Our target was a Roadblock/LAMTOR2 domain-containing protein from Cyanophyceae, with this sequence: MIGAAVFDLSGLPKEYFTSTNGATSTTTTWVQTTFQALGLRSLLSSSLQVDGFRHAVIQGEGYSALVVKQSGRYIALLTNQQDIMSLGESFIQWARQFEPAELRANPRFRVT

Our starting binder was a 112-residue nanobody: EVQLVESGGGLVQAGGSLRLSCVASGIDLSRKFHAWYRQPPGNERDWVATISTYGTHYADSVKGRFTVSRDNAKNTLYLQMNSLEPEDTATYYCWDFFDDIWGQGTLVTVSS

Structure prediction before any mutation:
């Protein structure tokens, strides 16, 4: 995991965690991409009358983000692994229970 | 500081069994998400198995033959490999999602 972000239920970013290494150039771009994807999902759900959200995967150049819904928010977890869907349901369940506030005490991350 | 070290690879005849170990240092394996991958000679790295507190998952090619487990007291992941086939010949890697680290790998060779 090389980053994380917290979004409100409207998809607006509230807090995000970037690597303290400063090595990844994609950490802020993926947050914006995730915000846009959540907005597009909302539009499609309204237009197609499809309800519910389970999870989403955003694949970019050299990264993937898993987006899950938690109570009252969305969270996204960033990895440099490209095929995170093969990891199975236990990964999605783990992500739904992950507490991003734990990252505030982790020296690998900064709150941005 | 955070390291994963695989061991237990070697030469085994088809139909045989091996148990791989992945010893972690500098991290607590509890509440973490881990996977085993393998890289056959001249091929890409393939997902094998996944473990977290929310369960285990297996690639179709190994289901029923391989079992992943975790001993939190020993800070060790295991991959029990039974009914080995020549197609299982690969370098096997363990991976920690949260810390984004790989072990150096352990070679398994299955002869006919």
């Amino acid at each position: 995991m090389i980053g994380a972000a917290v979004f409100d239920l409207s998809g607006l970013p509230k807090e995000y965690f970037t690597s303290t290494n400063g090595a990844t150039s994609t950490t802020t771009t993926w947050v914006q991409t995730t915000f846009q994807a959540l907005g597009l999902r909302s539009l499609l759900s309204s237009s197609l009358q499809v309800d519910g959200f389970r999870h989403a995967v955003i694949q970019g150049e050299g990264y993937s983000a898993l987006v899950v819904k938690q109570s009252g928010r969305y969270i996204a977890l960033l990895t440099n692994q490209q095929d995170i869907m093969s990891l199975g349901e236990s990964f999605i369940q783990w992500a739904r229970q992950f507490e991003p506030a734990e990252l505030r005490a982790n020296p690998r991350f900064r709150v941005t | 500081e955070v390291q994963l070290v695989e061991s237990g690879g070697g030469l085994v005849q088809a139909g045989g069994s091996l148990r791989l170990s992945c010893v972690a240092s500098g991290i607590d394996l509890s509440r973490k998400f881990h996977a085993w991958y393998r890289q056959p000679p001249g091929n890409e790295r393939d997902w094998v198995a996944t473990i977290s507190t929310y369960g285990t998952h297996y690639a179709d090619s190994v289901k029923g033959r391989f079992t992943v487990s975790r001993d939190n007291a020993k800070n060790t992941l295991y991959l029990q490999m039974n009914s080995l086939e020549p197609e299982d010949t690969a370098t096997y890697y363990c991976w920690d999602f949260f810390d984004d680290i790989w072990g150096q790998g352990t070679l398994v060779t299955v002869s006919s």

Let's look at the site. It centered on a helical stretch of the target carrying L87, S90, F91 and W94, with M1, L77, T79 and R108 nearby. The nanobody's CDR1 set F33 against that helix, CDR2 ran alongside it, and CDR3 placed F97 between the helix and the target's N terminus. Numbering here is sequential along each chain and follows no antibody scheme.

All structures and binding effects were computed, and none was measured. A script made each candidate by mutating the best design so far, which I'll call the baseline.

## Candidate 1: Y54R

Here's the takeaway for Y54R: predicted binding deteriorated. The CDR2 tyrosine had rested against the target's S90, Q93, W94 and Q97. Arginine kept all but S90, which now formed a hydrogen bond with the binder's T50, while framework W102 left target Q81. These small shifts offered no clear explanation. Tyrosine stayed.

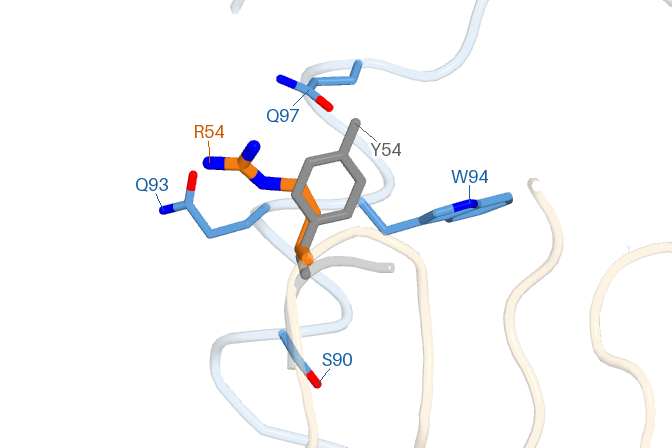
Y54R beside target S90, Q93, W94 and Q97, with the old side chain gray, the new one orange and target residues blue. These views use one predicted model apiece and draw its polar contacts as dashes; the discussion ignores those that don't recur across predictions.

## Candidate 2: F98I

F98I strengthened predicted binding to the target. In CDR3, phenylalanine had touched M1, L103 and the target's own F98, and its backbone had bonded to R108. Isoleucine settled against target W94 and F98, and the binder's D99 gained a hydrogen bond to N106. Perhaps the smaller, branched side chain fitted that aromatic patch better. F98I entered the baseline.

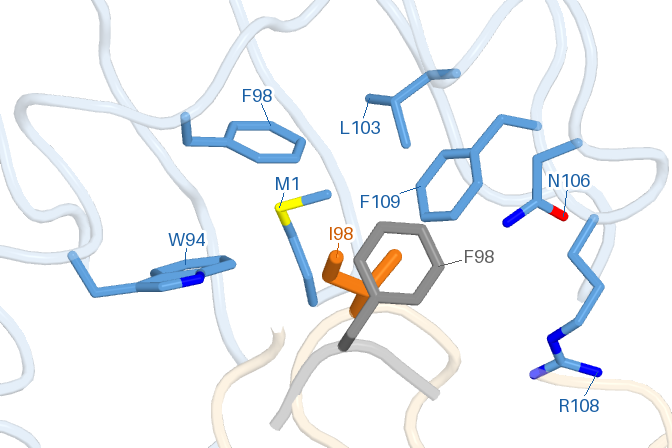
F98I among target M1, W94, F98, L103, N106 and R108.

## Candidate 3: D99N

Next came D99N; against the baseline, modelled binding persisted about unchanged. Asparagine kept the hydrogen bond to target N106 and still leaned on R108, as the binder's I101 now did too. The salt bridge and backbone bond to R108 disappeared, suggesting that the charge was dispensable. The baseline kept aspartate.

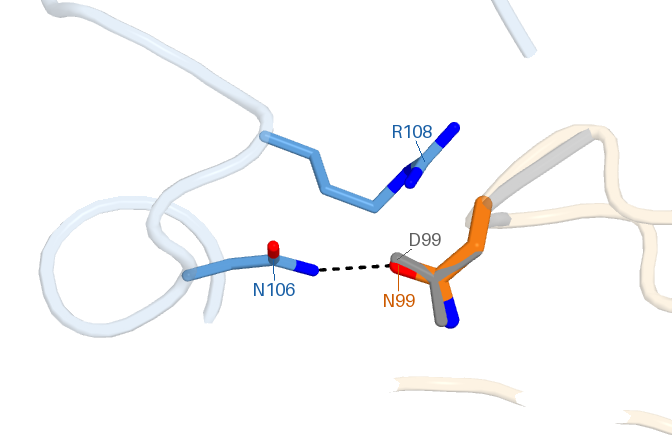
D99N with target N106 and R108.

## Candidate 4: F33W+F97S+D99Y

Relative to the baseline, F33W+F97S+D99Y greatly weakened the predicted association. The nanobody could not be placed reliably, so there were no new contacts to read. Serine removed a ring that had reached target M1, L77, T79, F91 and W94, a plausible cost, but the blame could not be divided. None was kept.

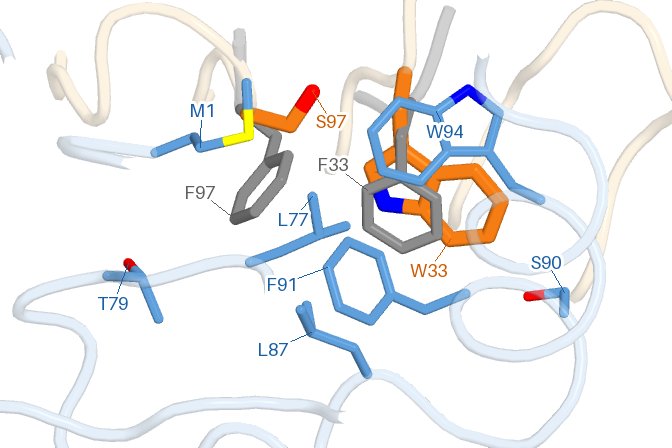
F33W and F97S with target M1, L77, T79, L87, F91 and W94.

## Candidate 5: F33W

What F33W alone did to computed binding was weaken it. Tryptophan touched target L87, F91 and W94, just as phenylalanine had. However, the binder's W47 lost contact with S86, and its W95 with L87. The larger ring may have disturbed its neighbors' fit, and phenylalanine stayed.

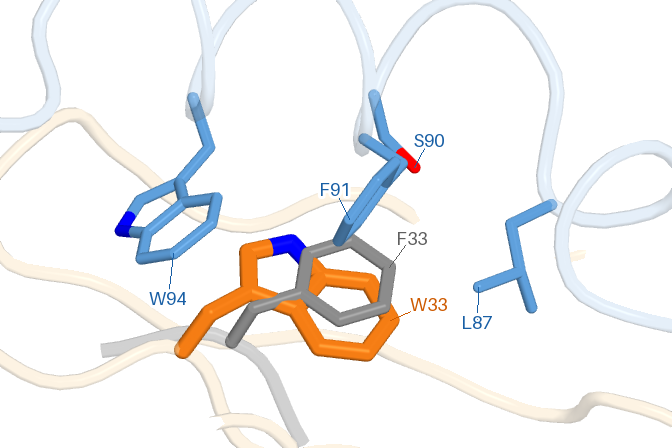
F33W against target L87, S90, F91 and W94.

## Candidate 6: F97Y

The takeaway for F97Y was that predicted binding held steady. Tyrosine preserved the backbone pairing with target M1 and most of the packing, adding a hydrogen bond to T79 while losing L77. That looked like an even trade of nonpolar contact for polar, and the mutation was not adopted.

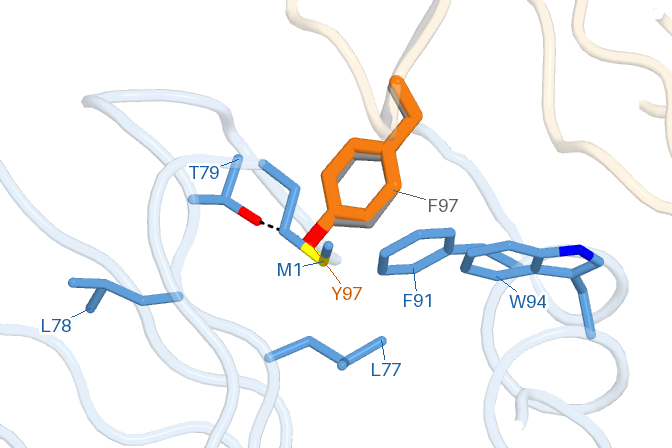
F97Y among target M1, L77, T79, F91 and W94.

## Candidate 7: R31K

R31K left modelled binding essentially unchanged. In the baseline, this CDR1 residue bonded to target W94 through its backbone, and lysine did the same. A main-chain contact can often survive such a conservative swap. Arginine remained.

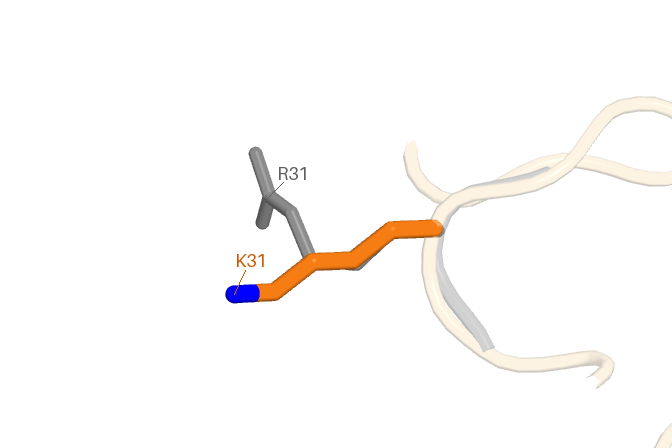
R31K, with no target residue near enough to be drawn.

## Candidate 8: H57D

On to H57D; compared with the baseline, predicted binding improved. Histidine had lain against target G88, E89 and S90, with a hydrogen bond to S90. Aspartate kept that bond and added others to the backbone of E89 and S90. Backbone NH groups near the start of a helix often lack partners, so a short side chain that accepts hydrogen bonds probably suited this spot. H57D joined F98I in the baseline.

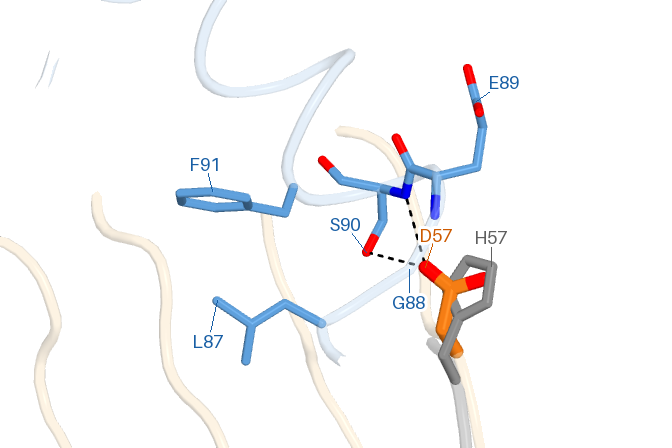
H57D beside target G88, E89 and S90.

## Candidate 9: S52I+Y54T+D100S

Against the baseline, S52I+Y54T+D100S weakened the computed association. Isoleucine extended position 52's reach from target W94 to S90 and Q93, and S100 bonded to M1's backbone. But threonine gave up the tyrosine's hold on Q93, W94 and Q97, and the binder's T50 lost its L87 packing and S90 bond. The CDR2 losses may have outweighed the gains, and the set was dropped.

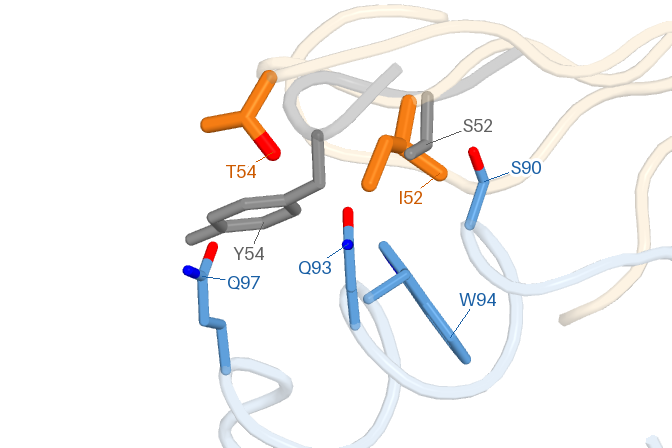
S52I and Y54T along target S90, Q93, W94 and Q97.

## Candidate 10: T53S

What T53S did to predicted binding was leave it much as it was. Threonine only grazed target W94, and so did serine, so the missing methyl group apparently mattered little. The baseline stood.

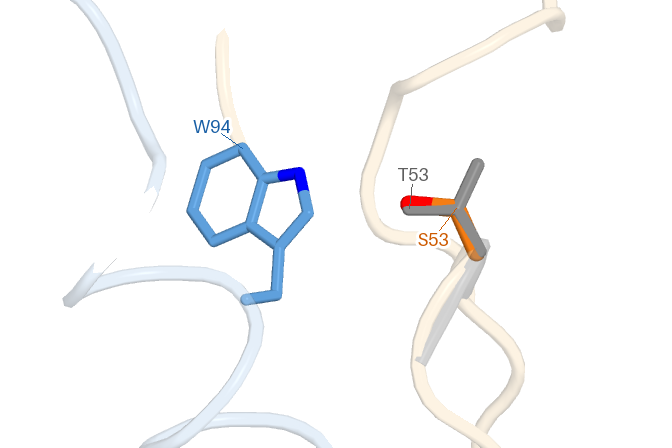
T53S near target W94.

## Candidate 11: T53L

Here's the takeaway for T53L: modelled binding held steady. Leucine, though larger and more hydrophobic, turned the glancing contact with target W94 into no lasting contact at all. Position 53 seemed peripheral, and threonine stayed.

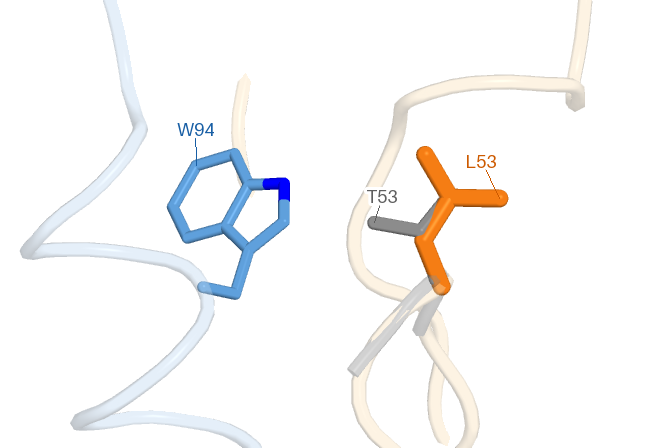
T53L with target W94.

## Candidate 12: F33H+G55S+D99W

F33H+G55S+D99W sharply weakened predicted binding. Histidine still met target L87, F91 and W94, S55 bonded to Q93, and the binder's D100 gained a salt bridge with R108. Meanwhile, W99 replaced the N106 hydrogen bond with packing, and the binder's T50 lost its L87 packing and S90 bond. A polar ring in a hydrophobic patch may have been costly, though no mutation was isolated. All were discarded.

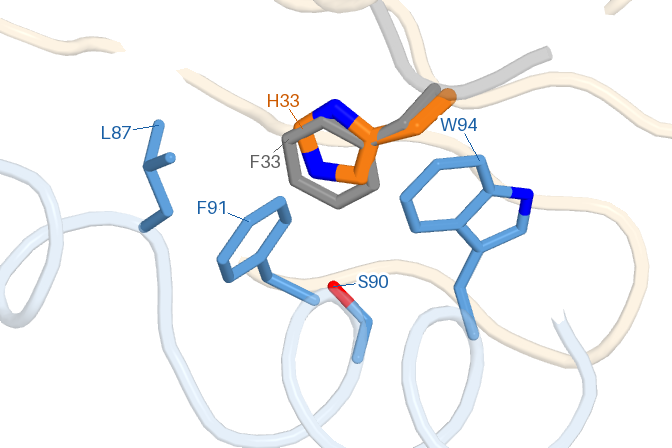
F33H facing target L87, S90, F91 and W94.

## Candidate 13: F33P+S52T+T53D

Then came F33P+S52T+T53D; relative to the baseline, computed binding improved. Proline let go of target L87 but held F91 and W94. T52 kept serine's contact with W94, touched S90 and bonded to its backbone, while D53 found no stable partner. The binder's G55 backbone also bonded to S90, as T50 stopped doing so.

A compact residue at 33 may have let CDR2 settle against the helix, but the credit belonged to the group. All three mutations were carried forward.

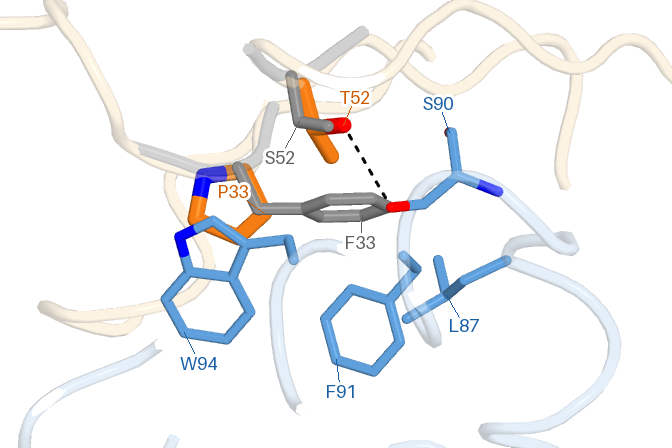
F33P and S52T with target L87, S90, F91 and W94.

## Candidate 14: P33I+F97Y+D100E

Relative to the new baseline, P33I+F97Y+D100E weakened the predicted association. Isoleucine retained target F91 and W94, and Y97 again exchanged L77 for a bond to T79. Glutamate, longer than aspartate, lay against target M1, I2 and R108 and bonded to N80. Among the losses were binder G55's bond to S90 and binder W95's contact with Q81. The additions apparently failed to compensate, and none was kept.

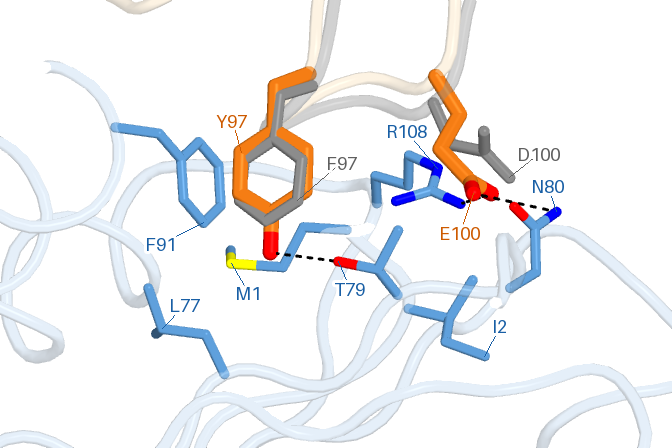
F97Y and D100E among target M1, I2, L77, T79, N80 and R108.

## Candidate 15: P33I

What P33I by itself did to modelled binding was weaken it. Isoleucine touched the same target residues as proline, F91 and W94, yet the binder's T52 and G55 lost their hydrogen bonds to S90. This suggested that proline helped indirectly, its small size or rigidity supporting the neighboring loop. Proline stayed.

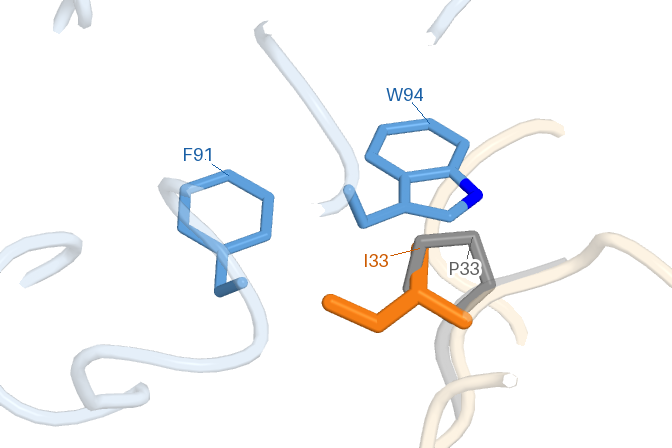
P33I against target F91 and W94.

## Candidate 16: T52A+W95I+D100E

The takeaway for T52A+W95I+D100E was that predicted binding deteriorated severely. Alanine lost threonine's bond to target S90 and its contact with W94. I95 only brushed Q81, where tryptophan had covered Q81 and L87, and the binder's F97 and I98 lost target L77 and F98, respectively. E100 gained a salt bridge with R108, but that apparently could not offset the smaller side chains. The baseline stood.

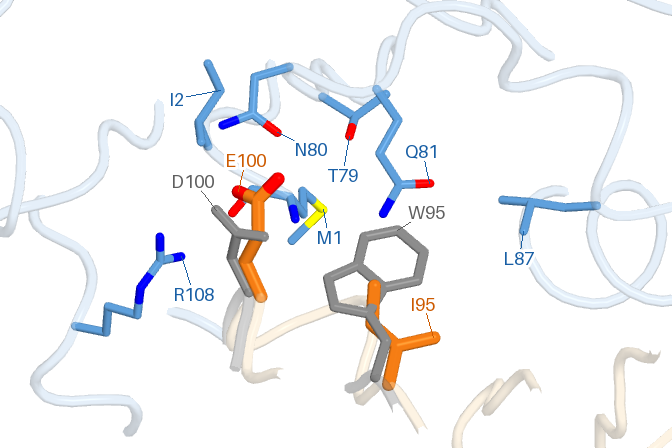
D100E and W95I with target M1, N80, Q81, L87 and R108.

## Candidate 17: Y54K+D57N+D100N

Y54K+D57N+D100N left computed binding about the same. Lysine covered target Q93, W94 and Q97, as tyrosine had, and added S90. N57 reproduced aspartate's hydrogen bonds, and N100 bonded to target N80. This hinted that position 57 depended more on hydrogen bonding than on charge, although opposing effects could have cancelled. The set was not adopted.

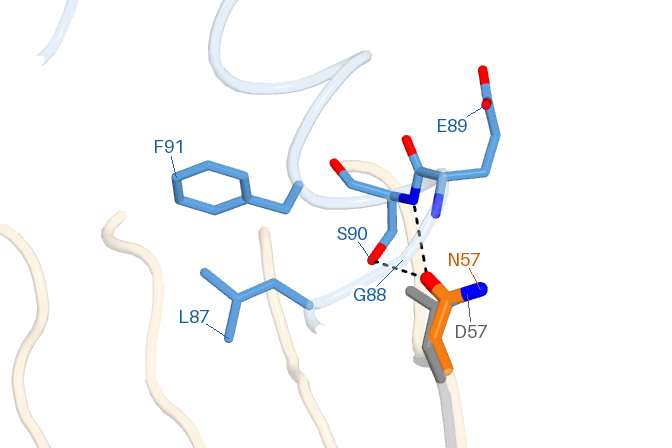
D57N beside target G88, E89 and S90.

## Candidate 18: I27T+G55T+D100S

On to I27T+G55T+D100S; against the baseline, predicted binding deteriorated. Position 27 scarcely reached target R108 either way, and S100 bonded to M1's backbone. T55 touched target S90 but lost glycine's hydrogen bond to it, and the binder's T52 lost its own. A branched side chain may have distorted this CDR2 turn, though it was not tested alone. None was carried forward.

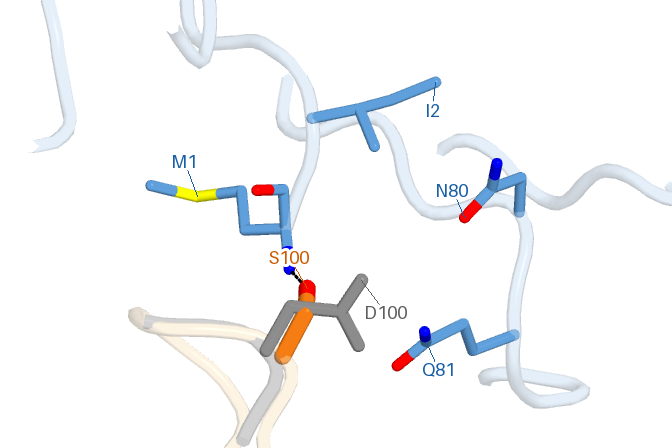
D100S near target M1, I2, N80 and Q81.

## Candidate 19: T50I

Relative to the baseline, T50I did not appreciably alter the modelled association. Isoleucine still touched target L87 and added F91, but had no hydroxyl to bond to L87's backbone. The binder's G55 also lost its S90 bond, and its W95 left L87. Gains and losses seemed to balance, and threonine stayed.

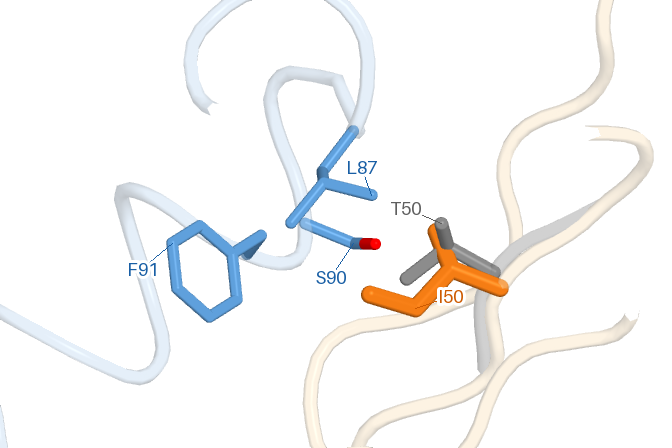
T50I with target L87, S90 and F91.

## What the target asked for

The best design was candidate 13, carrying F33P+S52T+T53D+H57D+F98I. It was predicted to bind far better than the start, with a confidently modelled interface.

Here is its sequence: EVQLVESGGGLVQAGGSLRLSCVASGIDLSRKPHAWYRQPPGNERDWVATITDYGTDYADSVKGRFTVSRDNAKNTLYLQMNSLEPEDTATYYCWDFIDDIWGQGTLVTVSS

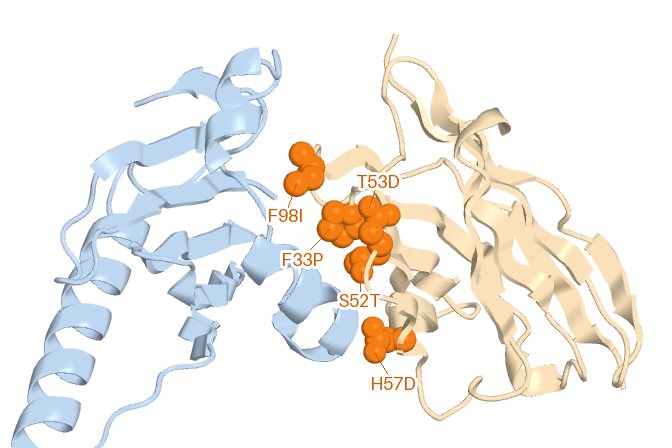
The whole final complex, with the target pale blue, the binder pale orange and side chains that differ from the start as orange spheres.

So what did the predictions favor? At the center, they favored hydrophobic cover for the target's F91, W94 and F98. The binder supplied it with proline at 33, isoleucine at 98 and an aromatic ring at 97, where phenylalanine and tyrosine served about equally and the backbone paired with target M1. Beside these, the binder's W47 and W95 covered target L87.

Around target E89 and S90, they favored small residues placed for hydrogen bonding: threonine at 52, glycine at 55 and aspartate, or possibly asparagine, at 57. At 99, either aspartate or asparagine could bond to target N106. Tyrosine at 54 lay along the helix and fared better than arginine, although lysine was tolerated in combination. Position 53 was permissive, and 31 and 50 each accepted the replacement tried.

The predictions argued against tryptophan or isoleucine at 33. Less certainly, because those mutations came in groups, they argued against histidine there, shrinking the aromatics at 95 and 97, or enlarging 55 or 99. Above all, added contacts did not guarantee better predicted binding, so each mutation had to be read together with what happened to its neighbors.